# Nanobody mutants against a MoaD/ThiS family protein

The target was a MoaD/ThiS family protein from Geobacteraceae.

Target sequence: MAVGNSNMQITVKLYGSLCIGRFNSALCEYPDHCTVLTIVKSLGIPSEYLIRLRNGSHVQFDEVVQDGDTISLLPMLDGG

Starting nanobody (VHH), numbered sequentially along the chain: QVQLVESGGGLVQAGGSLRLSCAASGLTFSDYALGWFRQAPGKEREFVAAINRDGIKAYADSVKGRFTISRDNSKNTQYLQMNSLKPEDTAVYYCAATRSSTLYFLRSEAYWGQGTQVTVSS

All structures and mutational effects described here were predicted by computation, and none was measured.

## Y104D

Tyr104, in the nanobody's CDR3, lay against the target loop residues Gly21 and Arg22. With aspartate in its place, computed binding went down sharply. Asp104 formed a salt bridge with Arg22 but lost contact with Gly21, which the binder's Leu106 now touched. The charge pair probably could not make up for the shorter side chain's poorer coverage of the loop.

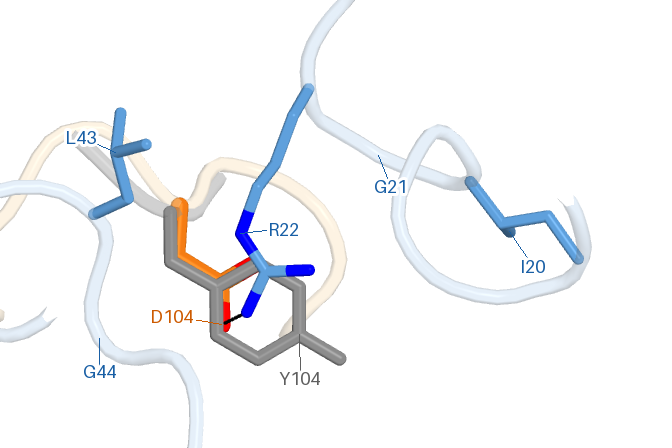
Y104D near target Ile20, Gly21 and Arg22, with the old side chain in gray, the new one in orange and target residues in blue. In every panel, a dashed line is a polar contact in that particular model; the text goes by what most predictions agree on, which may be fewer bonds.

## K57A

Lys57 in CDR2 made a backbone-to-backbone hydrogen bond with Glu29, on a target strand, and also rested against that residue. Predicted binding was weaker with alanine. The hydrogen bond survived but the packing did not, suggesting that the lysine contributed through its length, its positive charge near the glutamate, or both.

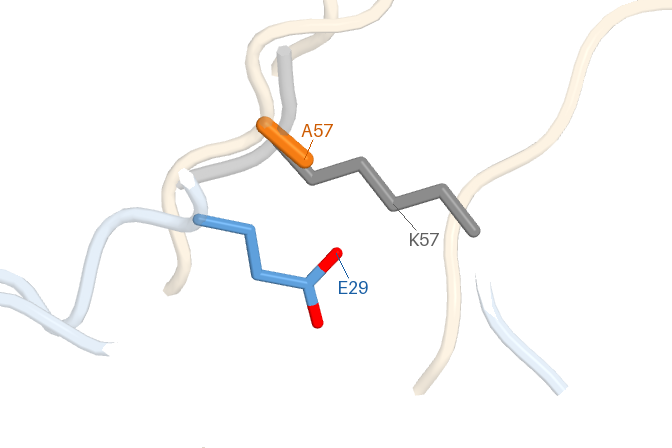
K57A beside target Glu29.

## A58S

The neighboring CDR2 residue, Ala58, sat against Cys28 of the same target strand. Serine there was computed to be unfavorable. Ser58 kept the Cys28 contact, and the binder's Ile56 additionally reached target Pro31. No contact was lost that would explain the result, although a hydroxyl may be costly to bury without a hydrogen-bonding partner.

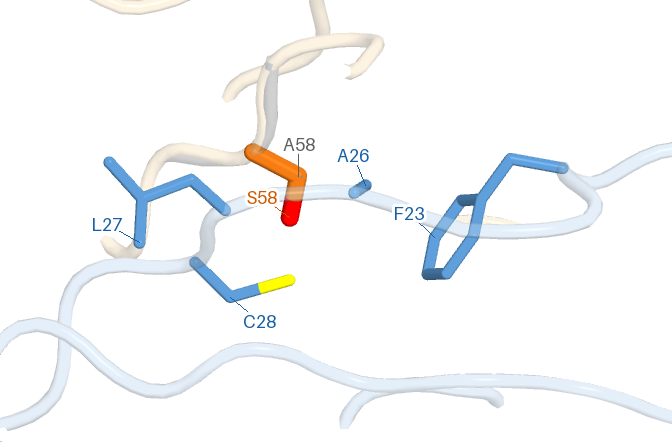
A58S with target Phe23, Ala26, Leu27 and Cys28.

## T102H

Thr102 in CDR3 covered the end of a target helix, touching Ser42, Leu43 and the following Gly44. Histidine left computed binding essentially unchanged, and the starting design remained the baseline. His102 donated a hydrogen bond to the backbone of target Lys41 and stayed against Leu43 and Gly44, but no longer touched Ser42. The gain and the loss may have offset each other.

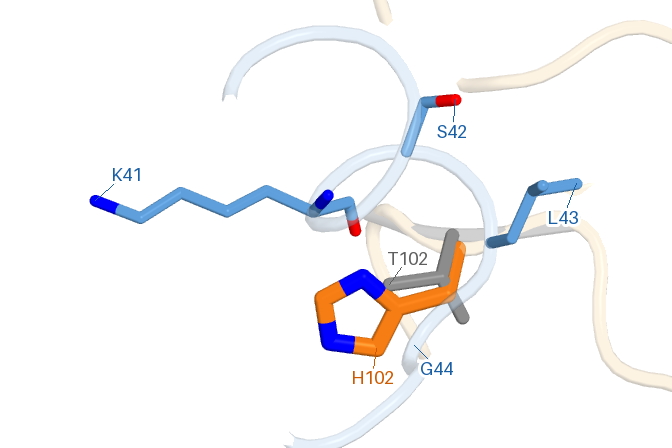
T102H with target Lys41, Ser42, Leu43 and Gly44.

## T102V

Valine was tried next in place of Thr102, over the same target residues Ser42, Leu43 and Gly44. Computed binding went up, and T102V entered the baseline. Val102 touched the same residues as threonine had. Valine has nearly the same shape, with a methyl replacing the hydroxyl, so it likely improved the packing by removing a polar group that made no hydrogen bond to the target.

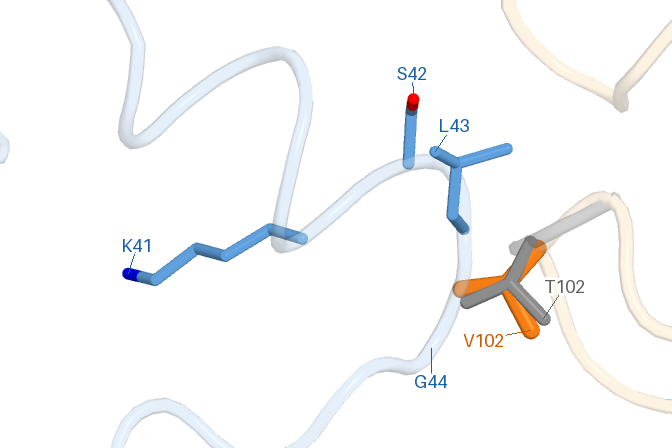
T102V with target Lys41, Ser42, Leu43 and Gly44.

## I56A

Ile56 in CDR2 leaned on the target's Tyr30. Shortening it to alanine brought a large predicted loss. Ala56 no longer reached Tyr30 and only grazed Glu29. A branched hydrocarbon side chain is a good partner for an aromatic residue, and a lone methyl was apparently too small to serve.

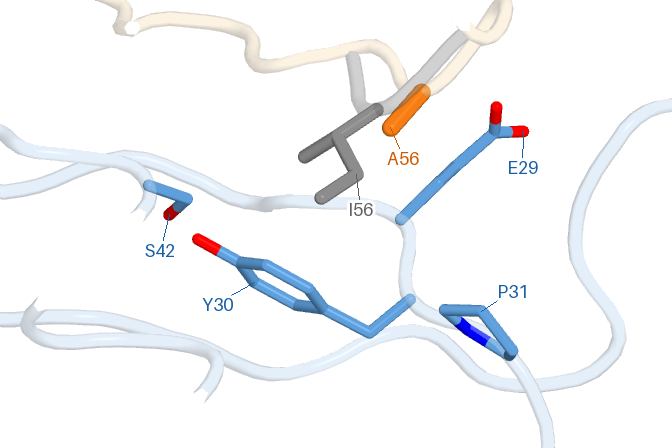
I56A with target Glu29, Tyr30 and Pro31.

## A58L

Leucine replaced the binder's Ala58, which faced target Cys28. Predicted binding was much weaker. Leu58 touched Phe23 as well as Cys28, but in CDR3 the backbone hydrogen bond between Phe105 and target Gly21 disappeared. The added bulk probably wedged the surfaces apart enough to disturb another part of the interface.

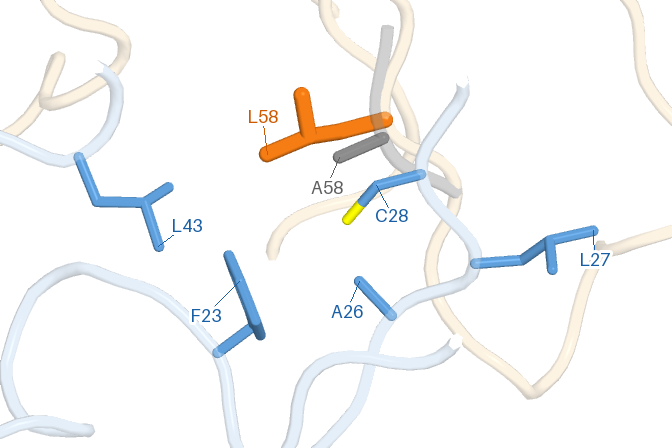
A58L with target Phe23, Cys28 and Leu43.

## L103W

Leu103 in CDR3 was hydrogen-bonded, backbone to backbone, to target Ser42 and lay against Leu43. Tryptophan was computed to be strongly unfavorable. Trp103 still touched Leu43, but the Ser42 bond was gone, and framework Asp61 lost its hydrogen bond and packing with target Ser25. The binder's Ile56 and Leu106 picked up contacts with Pro31 and Gly21, respectively. Such scattered changes suggest that the large ring shifted the whole nanobody.

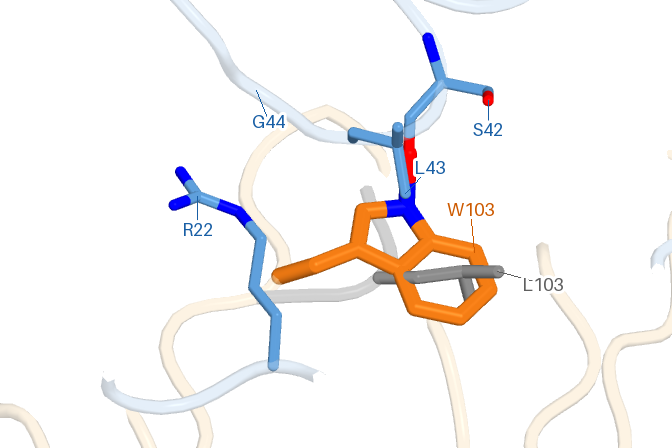
L103W with target Arg22, Ser42, Leu43 and Gly44.

## F105I

Phe105 in CDR3, which made a backbone hydrogen bond with the backbone of target Gly21, was changed to isoleucine. Computed binding fell steeply. The mutant could not be placed on the target with confidence, so its contacts offered no explanation. The aromatic ring may have helped hold CDR3 in shape, or the β-branched isoleucine may have strained the local backbone.

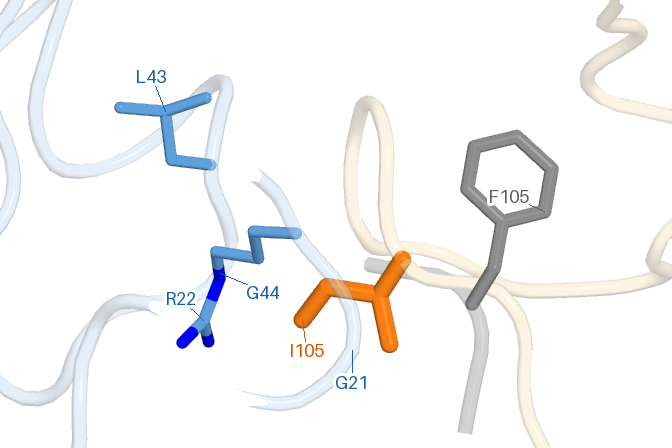
F105I near target Gly21, Arg22, Leu43 and Gly44.

## L103P

Proline was substituted for the binder's Leu103, removing the side chain that met target Leu43 and constraining the backbone that bonded to Ser42. The result was a predicted loss. Pro103 only brushed Gly21, Arg22, Ser42 and Leu43, while the binder's Leu106 gained contact with target Ile20. The Ser42 hydrogen bond was absent, plausibly because proline lacks an amide hydrogen and restricts the loop's shape.

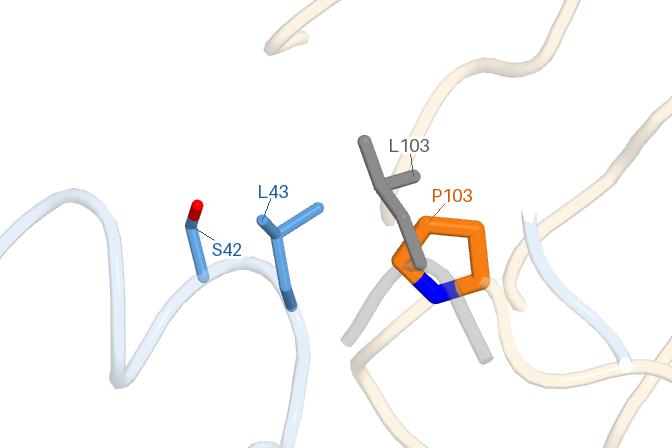
L103P beside target Ser42 and Leu43.

## K57Y

Tyrosine replaced the binder's Lys57, the backbone partner and packing neighbor of target Glu29. Computed binding went down. Tyr57 preserved both the hydrogen bond and the packing, so the contacts did not account for the drop. Taken with K57A, it suggested that lysine's charge or flexibility mattered more than bulk.

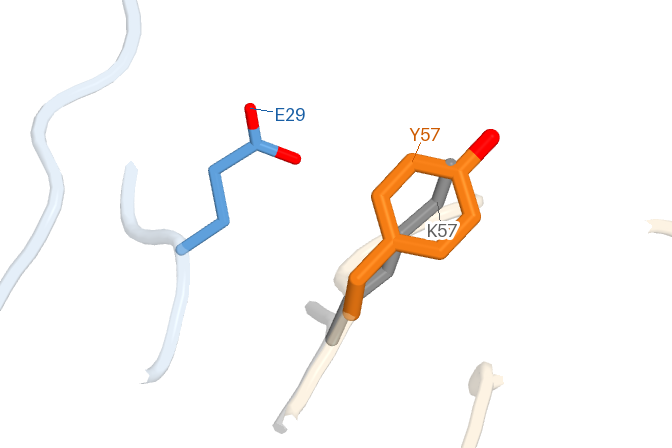
K57Y beside target Glu29.

## I56N

The binder's Ile56, in contact with target Tyr30, was exchanged for asparagine. This was computed to be unfavorable, though less so than alanine. Asn56 still lay against Tyr30. Reaching the tyrosine thus seemed to preserve part of the benefit, with a polar amide making a poorer partner than a hydrocarbon.

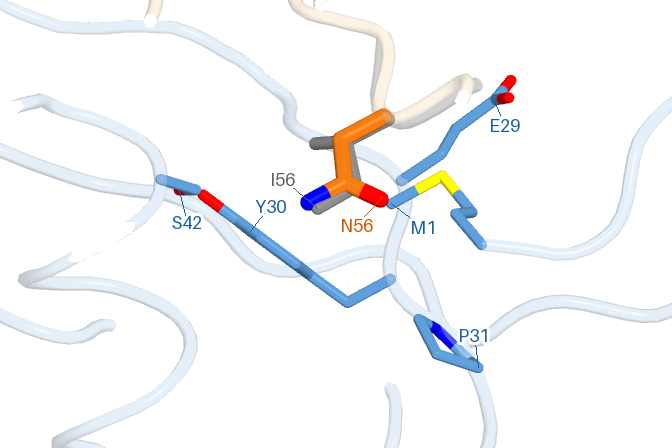
I56N with target Glu29, Tyr30 and Pro31.

## L103E

Glutamate put a negative charge at binder position 103, where leucine had touched target Leu43 and bonded to the Ser42 backbone. Predicted binding was far weaker. No reliable arrangement of the complex emerged, leaving the cause uncertain. A carboxylate would be poorly suited to the nonpolar Leu43 and to the exposed carbonyls at a helix's C-terminal end.

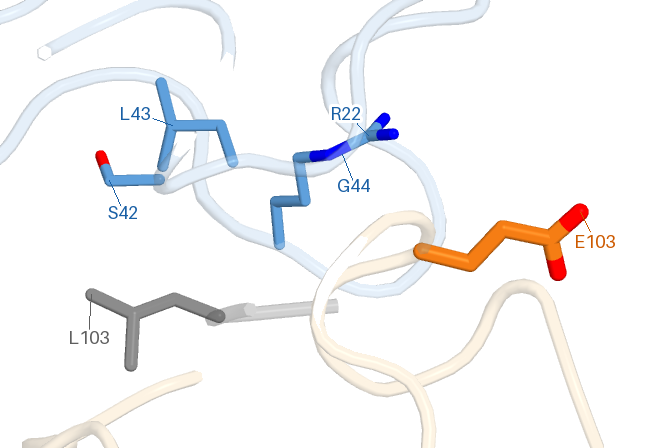
L103E laid onto the earlier design's pose, with target Arg22, Ser42, Leu43 and Gly44.

## Y104Q

Glutamine took the place of the binder's Tyr104, against target Gly21 and Arg22. Predicted binding was stronger, and Y104Q joined T102V in the baseline. Gln104 kept both contacts and added hydrogen bonds to Arg22 and the backbone of Ile20, while the binder's Leu106 came to rest on Ile20. Longer than aspartate and able to both donate and accept hydrogen bonds, glutamine appeared to cover the loop while also satisfying its polar groups.

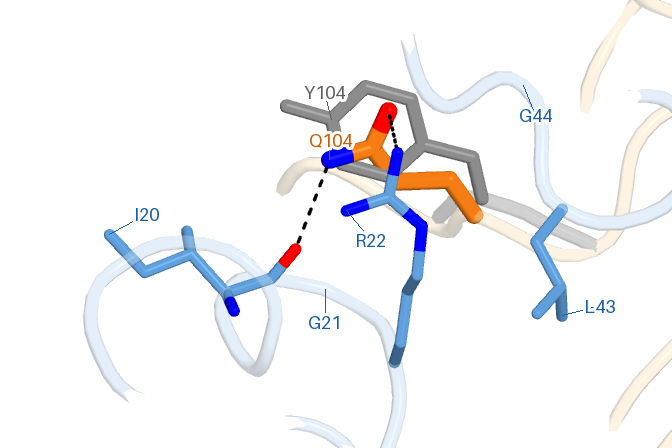
Y104Q near target Ile20, Gly21 and Arg22.

## A58L

The change from Ala58 to leucine, opposite target Cys28, was repeated on the T102V+Y104Q baseline. It again produced a large predicted loss. This time the nanobody's position on the target was too uncertain to assign contacts. The agreement between backgrounds supported the idea that this site has little spare room.

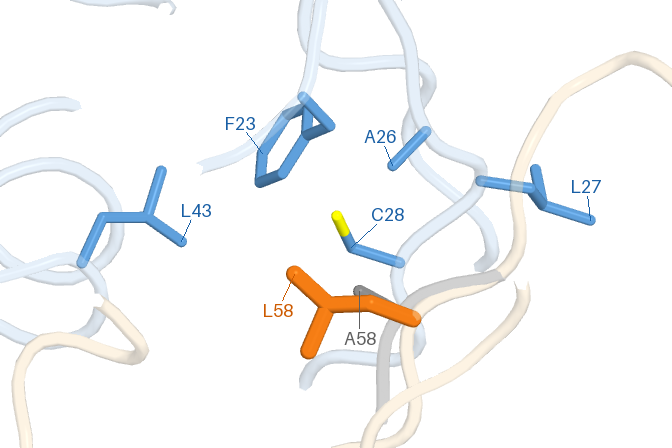
A58L with target Phe23, Leu27 and Cys28.

## K57F

Phenylalanine was introduced at the binder's Lys57, which lay against target Glu29 and paired with its backbone. Predicted binding was weaker. Like tyrosine, Phe57 retained both interactions. Every uncharged replacement tried had now fared worse than lysine, consistent with a long-range attraction to Glu29, although no salt bridge to Lys57 was modelled.

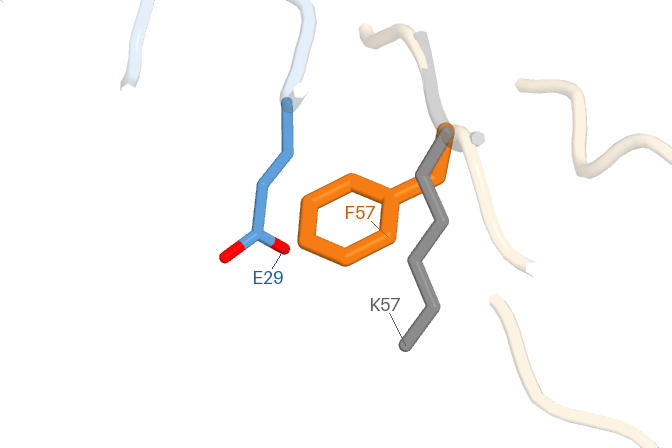
K57F beside target Glu29.

## Q104G

Glycine removed the side chain of the binder's Gln104, which touched target Gly21 and Arg22 and hydrogen-bonded to Ile20 and Arg22. Computed binding dropped greatly. Gly104 made only glancing contact with Gly21 and Arg22, and the hydrogen bonds vanished. Framework Phe47 also lost contact with Arg22, although the binder's Leu103 regained a contact with Leu43 that the baseline now lacked. The glutamine had probably both gripped the target loop and helped position Arg22.

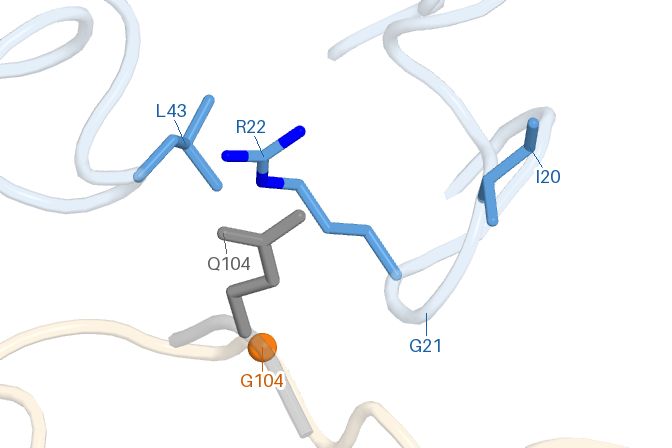
Q104G near target Ile20, Gly21 and Arg22.

## Y59R

Tyr59 in CDR2 paired its backbone with that of Leu27 on the target strand. Arginine there was computed to be unfavorable. Arg59 kept that hydrogen bond and added a salt bridge to target Glu29, so the contacts did not explain the loss. The tyrosine ring may have supported the nanobody's own structure in a way that arginine could not.

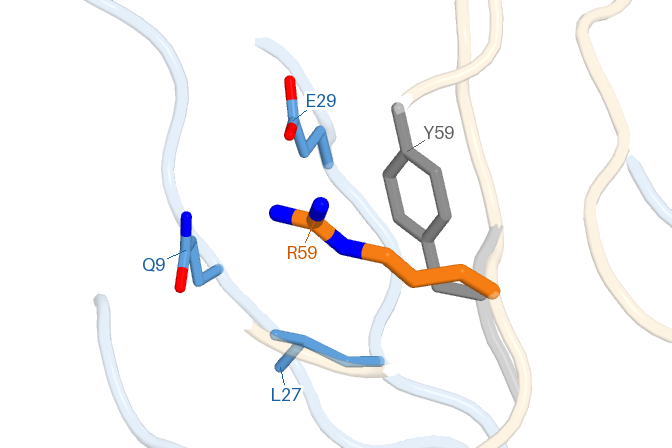
Y59R with target Gln9, Leu27 and Glu29.

## Final design

The best design was T102V+Y104Q. Its predicted binding was much stronger than that of the starting nanobody, and its interface was modelled with confidence.

Final sequence: QVQLVESGGGLVQAGGSLRLSCAASGLTFSDYALGWFRQAPGKEREFVAAINRDGIKAYADSVKGRFTISRDNSKNTQYLQMNSLKPEDTAVYYCAATRSSVLQFLRSEAYWGQGTQVTVSS

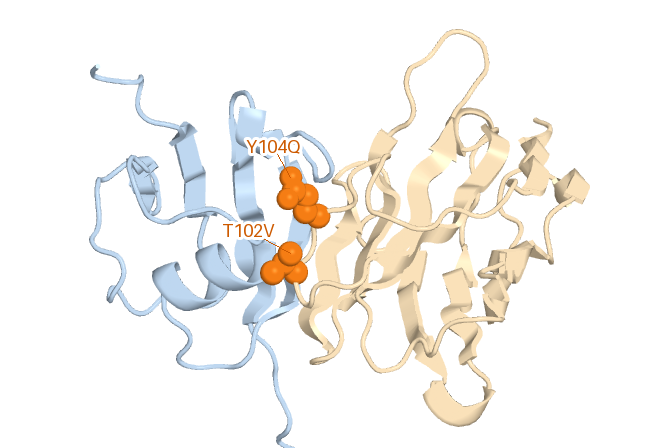
The final complex, with the target in pale blue, the nanobody in pale orange and the side chains of T102V+Y104Q as orange spheres.

## What the predictions favored

Along the target strand, the predictions favored keeping CDR2 as it began, with the backbones of Lys57 and Tyr59 paired to target Glu29 and Leu27. The preferred side chains were a sizable hydrophobic one at position 56 against Tyr30, a flexible, positively charged lysine at 57, a small nonpolar alanine at 58 against Cys28, and tyrosine at 59. Framework Phe47 met target Arg22 and Phe23, Asp61 met Ser25, and Lys64 met Leu27, but none of these was mutated.

At the target's helix end and the Ile20–Arg22 loop, the predictions favored a compact nonpolar valine at binder position 102 and a long, neutral, hydrogen-bonding glutamine at 104. They also favored retaining Leu103 and Phe105, whose backbones bonded to target Ser42 and Gly21. The binder's Leu106, also unmutated, added contact with Ile20.

The changes to avoid, by these predictions, were shrinking 56 or 104, putting a polar group at 56 or 58, adding bulk at 58, and removing the charge at 57. Tryptophan, proline or glutamate at 103 and isoleucine at 105 were also disfavored. New salt bridges from 59 or 104 came with weaker computed binding, suggesting that this target rewards close fit and intact backbone pairing more than added charge pairs.